The target is a GNAT superfamily N-acetyltransferase from Allobranchiibius.

Target sequence: MLSALTIRESGPNDWRAAGELRWVWDIEDGDAPAYEHDEFVRTFADWIGAQQGTHTCWVAQEGDDIVGMAFLVRTPRPPRPSTGDRWVAEIQSVYVPASHRGRGIGSQLVDTLIERARTAGADRVIVHSRPKSVQVYHRAGFATTPLLMERTP

Starting nanobody, numbered sequentially along its chain: QVQLQESGGGLVQPGGSLRLSCAASGSISSMNYLGWYRQDPGKGRELVALILLSGNPYYAGSVKGRFTISRDNAKNTVYLEMSSLKPEDTAVYYCNAVRLRASSASNQFWGQGTQVTVSS

In silico complex, binder last:
């Protein structure tokens, strides 16, 4: 009976699970932890709570379990006389554990965040993709542009 | 709520082998990951090995090639096979399980630890 997938905004009692997802994500990527496990998870949960003004943590829930996360970020831009206040949405830190990949969970997280950004009036939605995730974002309607530039400081 | 109990620690000579076991009071098949950590006096717990729900293992660099983590879901048990043991492996070894339960403040379960001593 545990087949329904829900994408929703996290509550405070989900934030430690989000920290656990970040912990295992680094380990999957081969990055040795520099912190104690339980210290990191508590710090990550506290960080989510402290950053609610700009960062909203979203979770994928299947039955009673968290099976993915993503962050929606609001970056205000200087106002314009044509629009007044404005902001850009960014999708950050999309993660689905390997055991749950290939089931469209990541795509549903991304699609939900795009729709949330649209209804909240974002000018645009941006993402800094990992190489493995480029096709997920392409299918969700993202396109590359030569006008988005980066450099090392 | 799951309770974890380690066993299999003891005193061994350098180059020896031990098998640690971690018995869970409930099903481990729903655990997102299971792991072994170790702790020297006055230091924090260091990740030794982790096994994901997918079955993929991870090993700390200091134990890679010498230690093997495995899980037996039917017996609700996690194992750490330790070979080519060195004095530097002396520590208390802790079993850890994580379940990513929605709307729960408690996702980690820890055992009480088992002492491994490698004495030359």
């Amino acid at each position: 009976m545990l087949s329904a997938l829900t994408i929703r905004e996290s509550g405070p009692n989900d934030w430690r699970a989000a920290g656990e997802l970040r912990w295992v994500w680094d380990i999957e990527d081969g990055d040795a932890p520099a912190y104690e496990h339980d210290e990191f998870v508590r710090t990550f949960a506290d960080w989510i709570g402290a950053q609610q003004g700009t960062h909203t943590c979203w979770v994928a829930q299947e039955g009673d379990d968290i099976v993915g996360m993503a962050f929606l970020v609001r970056t205000p831009r200087p106002p314009r006389p044509s629009t007044g206040d404005r902001w850009v949405a960014e999708i950050q830190s999309v993660y689905v554990p390997a055991s749950h990949r290939g089931r469209g969970i990541g795509s549903q997280l991304v699609d939900t965040l795009i729709e949330r950004a649209r209804t909240a009036g974002a000018d645009r939605v941006i993402v800094h993709s990992r190489p493995k995730s480029v096709q997920v974002y392409h299918r969700a309607g993202f396109a590359t542009t030569p006008l988005l530039m980066e450099r090392t400081p | 709520q799951v309770q974890l109990q380690e066993s299999g620690g003891g005193l061994v000579q350098p180059g020896g082998s031990l098998r640690l076991s971690c018995a869970a009071s409930g099903s481990i098949s729903s655990m997102n990951y299971l792991g072994w950590y170790r702790q020297d006096p006055g230091k924090g717990r260091e990740l030794v090995a982790l096994i994901l729900l997918s079955g993929n293992p991870y090993y700390a660099g200091s134990v890679k090639g010498r230690f093997t983590i495995s899980r037996d879901n039917a017996k609700n048990t996690v194992y750490l096979e330790m070979s080519s043991l060195k004095p530097e492996d002396t520590a208390v070894y802790y079993c850890n399980a994580v379940r990513l339960r929605a709307s729960s403040a408690s996702n980690q379960f820890w055992g009480q630890g088992t002492q491994v001593t490698v004495s030359s």

Every structure and binding effect described here was computed, not measured.

The first step, Asn32Phe in the binder's CDR1, was predicted to strengthen binding. The asparagine had made no lasting contact, whereas the phenylalanine lay against the target's Leu21, Val24 and Pro97. Covering this nonpolar patch probably outweighed the contacts lost elsewhere, including hydrogen bonds from binder Tyr33 and Tyr37. This design became the reference, the best so far and the basis for further mutations.

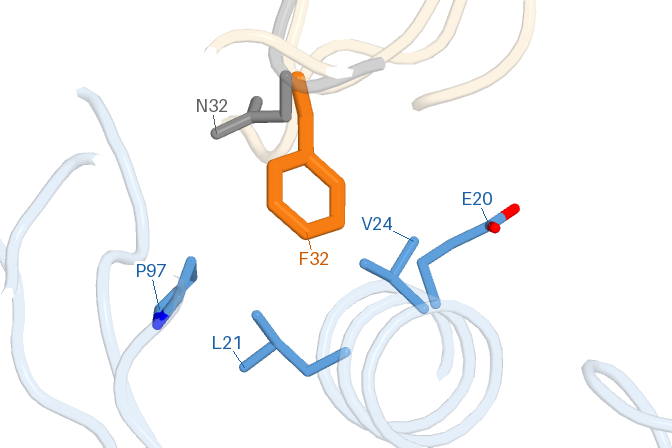
Asn32Phe beside target Glu20, Leu21, Val24 and Pro97, with the old side chain gray, the new one orange and target residues blue. In every panel, a dashed line is a polar contact in that particular model; a bond that most other predictions lack is treated as absent in the text.

Tyr33Ser and Ser104Asp together scored level with the reference and were not kept. Serine gave up the tyrosine's hydrogen bonds to target Glu20 and His37 and its packing against Trp23 and Val24, while position 104 lost its backbone bond to target Asn13. New contacts elsewhere, including binder Leu52 and Tyr58 against target Glu28, may have compensated.

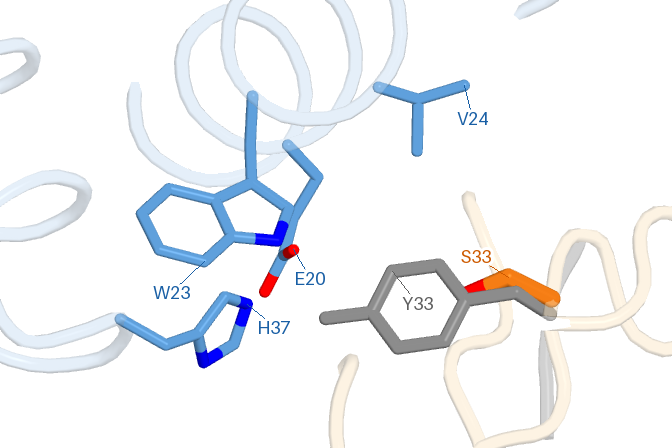
Tyr33Ser with target Glu20, Trp23, Val24 and His37.

Val98Asn with Ser103Leu, both in CDR3, ranked lower and was dropped. Asn98 stayed against target Glu20 and added a hydrogen bond to it, and Leu103 retained the backbone bond to target Asp14. These contacts did not explain the decline, and neither mutation could be blamed individually.

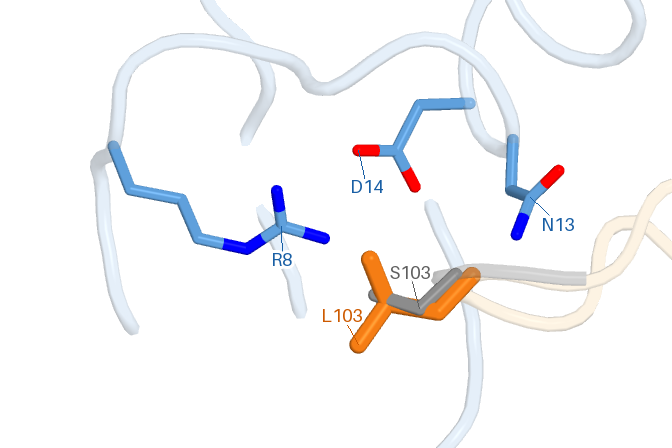
Ser103Leu near target Arg8, Asn13 and Asp14.

The next step combined Leu100Tyr and Ala102Tyr in CDR3 and was predicted to weaken binding greatly. In the reference, Leu100 nestled among target Ala17, Glu20 and Leu21, Ala102 met Gln61 and Ile66, and their backbones bonded to those of target Ile66 and Asp64, respectively. The variant could not be placed reliably on the target and was discarded. Perhaps this closely fitted stretch had no room for one or both rings.

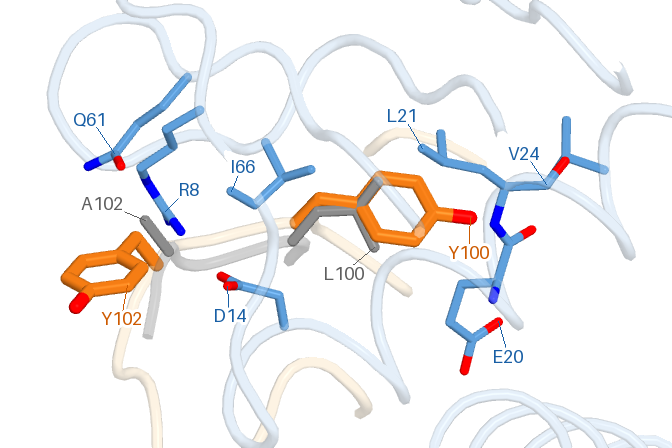
Leu100Tyr and Ala102Tyr among target residues including Glu20, Leu21, Gln61 and Ile66.

Asn107Leu, also in CDR3, left the ranking essentially unchanged. The asparagine had only grazed target Ala17, while leucine rested on both Arg16 and Ala17. The added packing brought no clear benefit, so the reference stood.

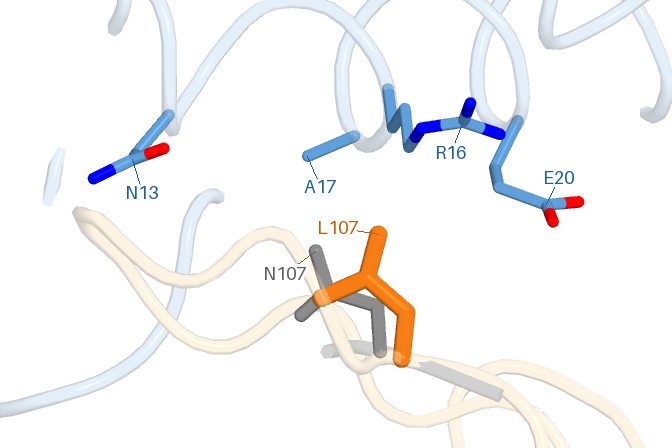
Asn107Leu alongside target Asn13, Arg16, Ala17 and Glu20.

Asn56Glu in CDR2, paired with Arg101Lys in CDR3, scored above the reference. Position 56 had no stable contact before or after, and lysine, like arginine, only brushed target Asp64, Asp65 and Ile66. Elsewhere, binder Tyr37, Ser54 and Tyr58 gained packing against target Trp23, Ser99 and Glu28, respectively. The benefit may therefore have been indirect, and could not be assigned to either mutation. Both were carried forward.

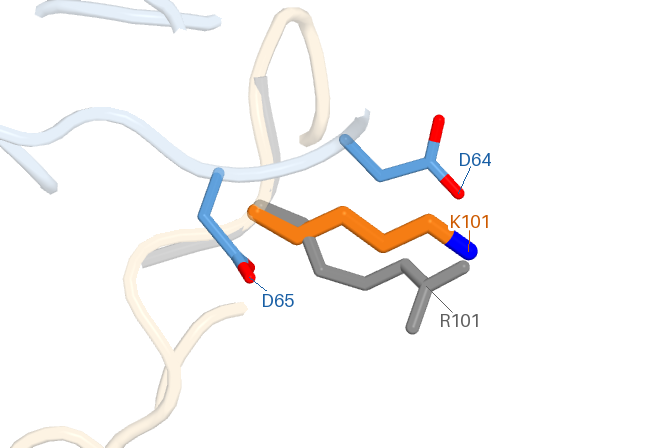
Arg101Lys next to target Asp64 and Asp65.

Tyr58Phe with Leu100Trp ranked far below this new reference and was rejected. Tyr58, in CDR2, had lain against target Ile27 and Glu28, and Leu100 against Ala17, Glu20, Leu21 and Ile66. No dependable bound arrangement emerged for the variant. As in the earlier step with tyrosine at position 100, crowding by a large ring was plausible, although neither step tested that position alone.

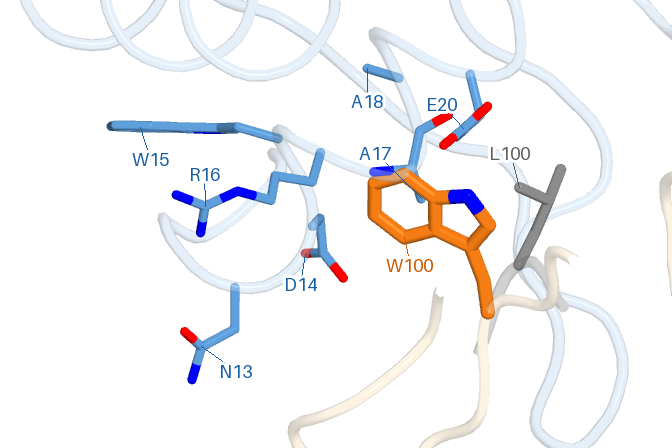
Leu100Trp, overlaid on the reference's pose, with target residues including Asp14, Ala17, Ala18 and Glu20.

Ser103Tyr made little difference to predicted binding and was not adopted. The backbone bond to target Asp14 persisted, and the tyrosine added packing and a hydrogen bond to target Arg8. Such surface interactions may gain little because they replace good interactions with water.

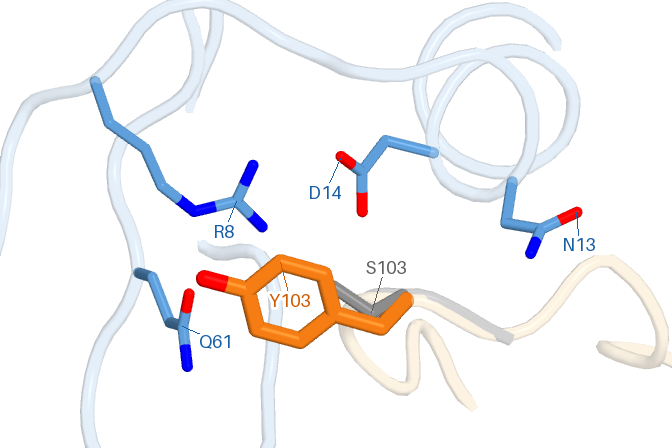
Ser103Tyr with target Arg8, Asn13, Asp14 and Gln61.

Ala102Val was predicted to weaken binding, so alanine stayed. Valine preserved the packing against target Gln61 and Ile66 and the backbone bond to Asp64. Farther away, however, binder Tyr37, Leu52 and Leu53 lost their packing against target His37, Val24 and Ser99, respectively. The branched side chain may have nudged the whole nanobody out of register.

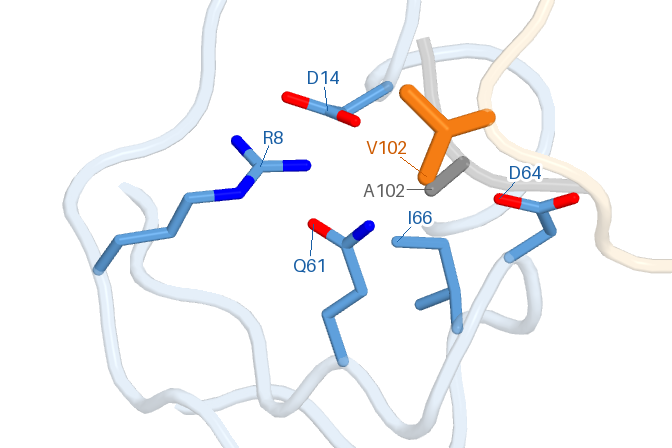
Ala102Val amid target Arg8, Asp14, Gln61, Asp64 and Ile66.

The CDR3 pair Asn107Asp and Gln108Tyr scored below the reference and was set aside. Position 107 lost its light touch on target Arg16 and Ala17, and position 108 traded a hydrogen bond to target Asp38 for packing against Arg16 and Glu20. Binder Leu100 also stopped packing against target Ile66, and Ser103 lost its bond to target Asp14, suggesting that the pair unsettled the loop.

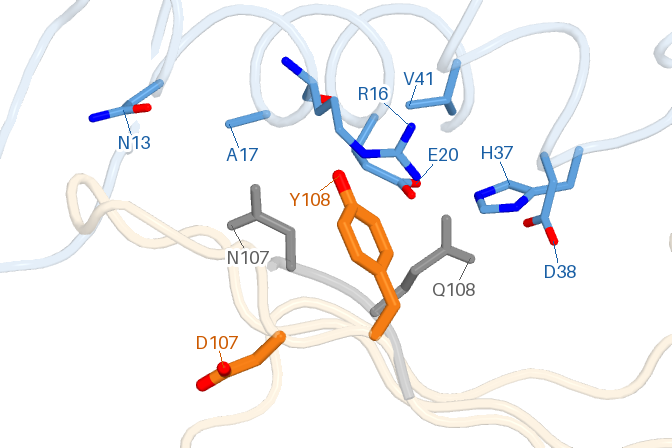
Asn107Asp and Gln108Tyr with target residues including Arg16, Ala17, Glu20, His37 and Asp38.

Arg99Asn, alone in CDR3, ranked far lower. Arginine had formed a salt bridge with target Asp65, whereas the shorter, neutral asparagine found no steady partner, and neighboring Leu100 lost contact with target Glu20. The charge pair probably helped anchor the loop, and arginine was retained.

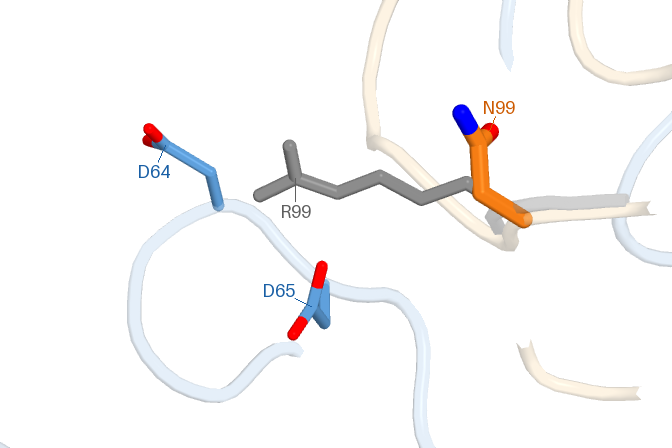
Arg99Asn near target Asp64 and Asp65.

With Leu50Ile in CDR2, predicted binding held steady. Isoleucine kept the contact with target Ile27 and also reached Val24, while binder Leu53 came away from target Ser99. Either isomer seemed to suit this nonpolar surface, and the reference kept leucine.

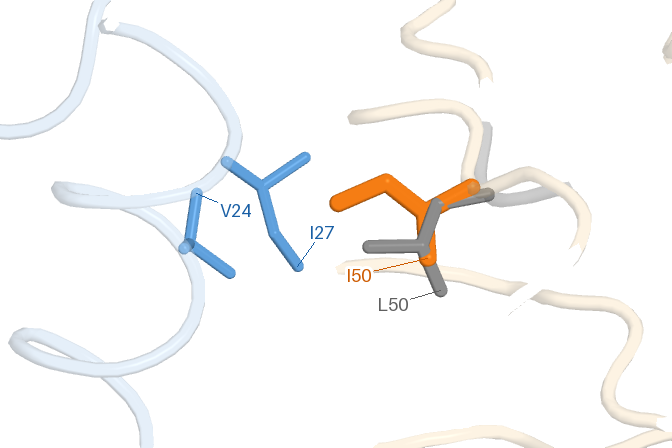
Leu50Ile beside target Val24 and Ile27.

Ser103Gly scored on a par with the reference and did not replace it. Glycine maintained the backbone bond to target Asp14 and added one to Asn13. The Asp14 bond had now survived leucine, tyrosine and glycine, as might be expected of a main-chain interaction.

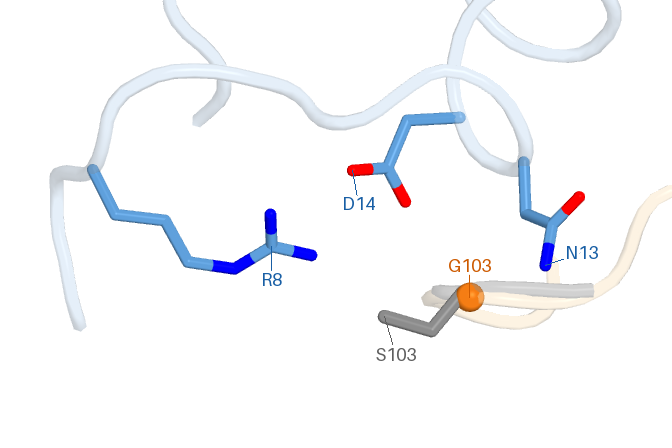
Ser103Gly with target Arg8, Asn13 and Asp14.

Tyr58His ranked about the same as the reference and was not retained. The smaller ring still lay against target Ile27 and Glu28, apparently doing the tyrosine's job. A salt bridge appeared between binder Arg45 and target Asp38, without evident benefit.

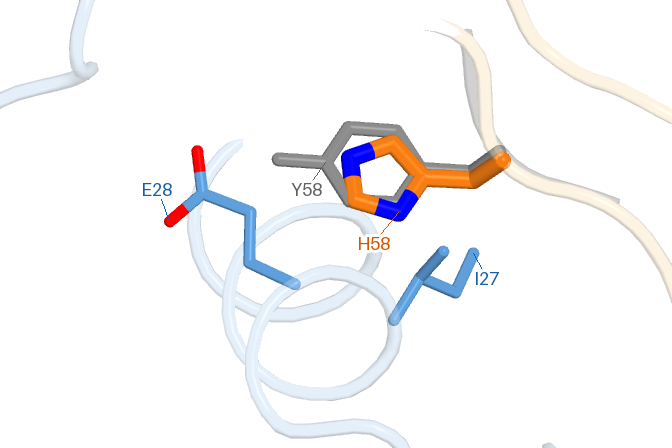
Tyr58His next to target Ile27 and Glu28.

Gln108Ala was predicted to strengthen binding and entered the reference. It removed the glutamine's hydrogen bond to target Asp38, leaving a methyl group only lightly touching Glu20 and His37. Meanwhile, the binder's framework Arg45 gained salt bridges to both Glu36 and Asp38 of the target, and binder Asn107 settled against target Ala17. Trimming the side chain may have let its surroundings fit better.

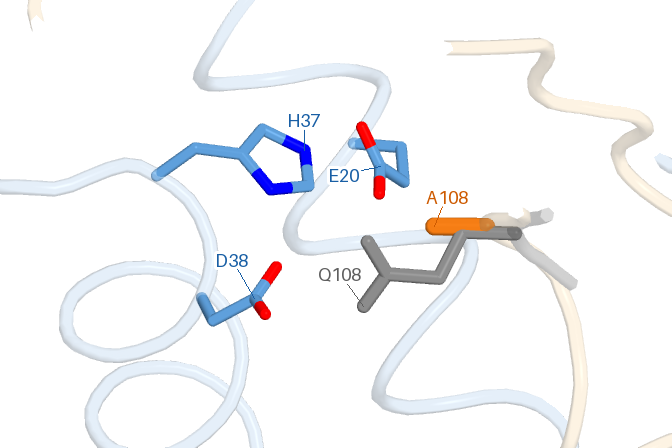
Gln108Ala with target Glu20, His37 and Asp38.

Ser54Gly in CDR2 had no appreciable effect on the ranking, and serine was kept. Packing against target Ser99 dwindled to a faint touch, suggesting that this contact contributed little.

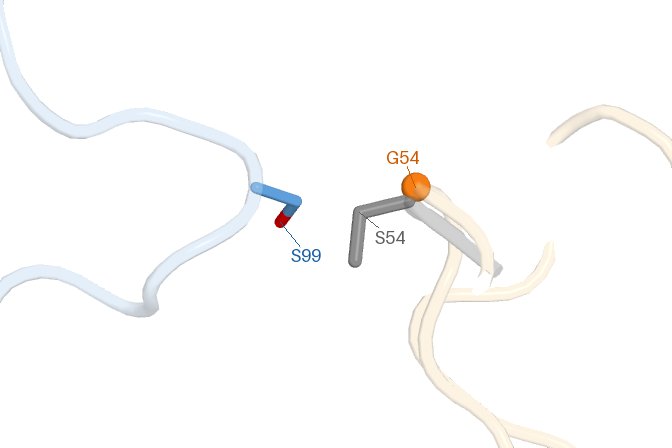
Ser54Gly beside target Ser99.

The best design overall carried Asn32Phe, Asn56Glu, Arg101Lys and Gln108Ala. It ranked far above the starting nanobody, and its interface was predicted with confidence.

Final sequence: QVQLQESGGGLVQPGGSLRLSCAASGSISSMFYLGWYRQDPGKGRELVALILLSGEPYYAGSVKGRFTISRDNAKNTVYLEMSSLKPEDTAVYYCNAVRLKASSASNAFWGQGTQVTVSS

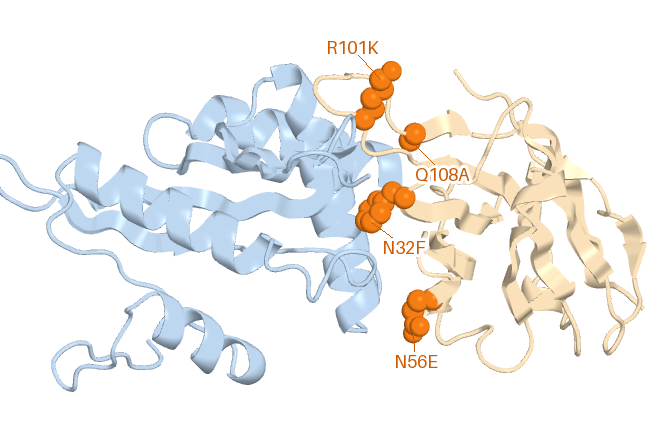
The whole final complex, with the target pale blue, the binder pale orange and side chains that differ from the start as orange spheres.

Against this target, the predictions favored a closely fitted CDR3: a positive Arg99 facing target Asp65, an aliphatic Leu100 among target Ala17, Glu20, Leu21 and Ile66, and a small Ala102, with backbone bonds to target Ile66 and Asp64. They also favored an aromatic ring at binder position 32, covering target Leu21, Val24 and Pro97, and a small residue at 108, with binder Arg45 reaching the target's acidic Glu36 and Asp38. Binder Glu56 and Lys101 were supported only as a pair, while positions 50, 54, 58, 103 and 107 tolerated the single mutations tried.

The predictions disfavored replacing the binder's Arg99 with a short neutral residue or enlarging Ala102. Large rings at 100 also looked worth avoiding, as did Val98Asn with Ser103Leu and Asn107Asp with Gln108Tyr, though that evidence came only from paired mutations. Extra contacts alone did not reliably strengthen predicted binding.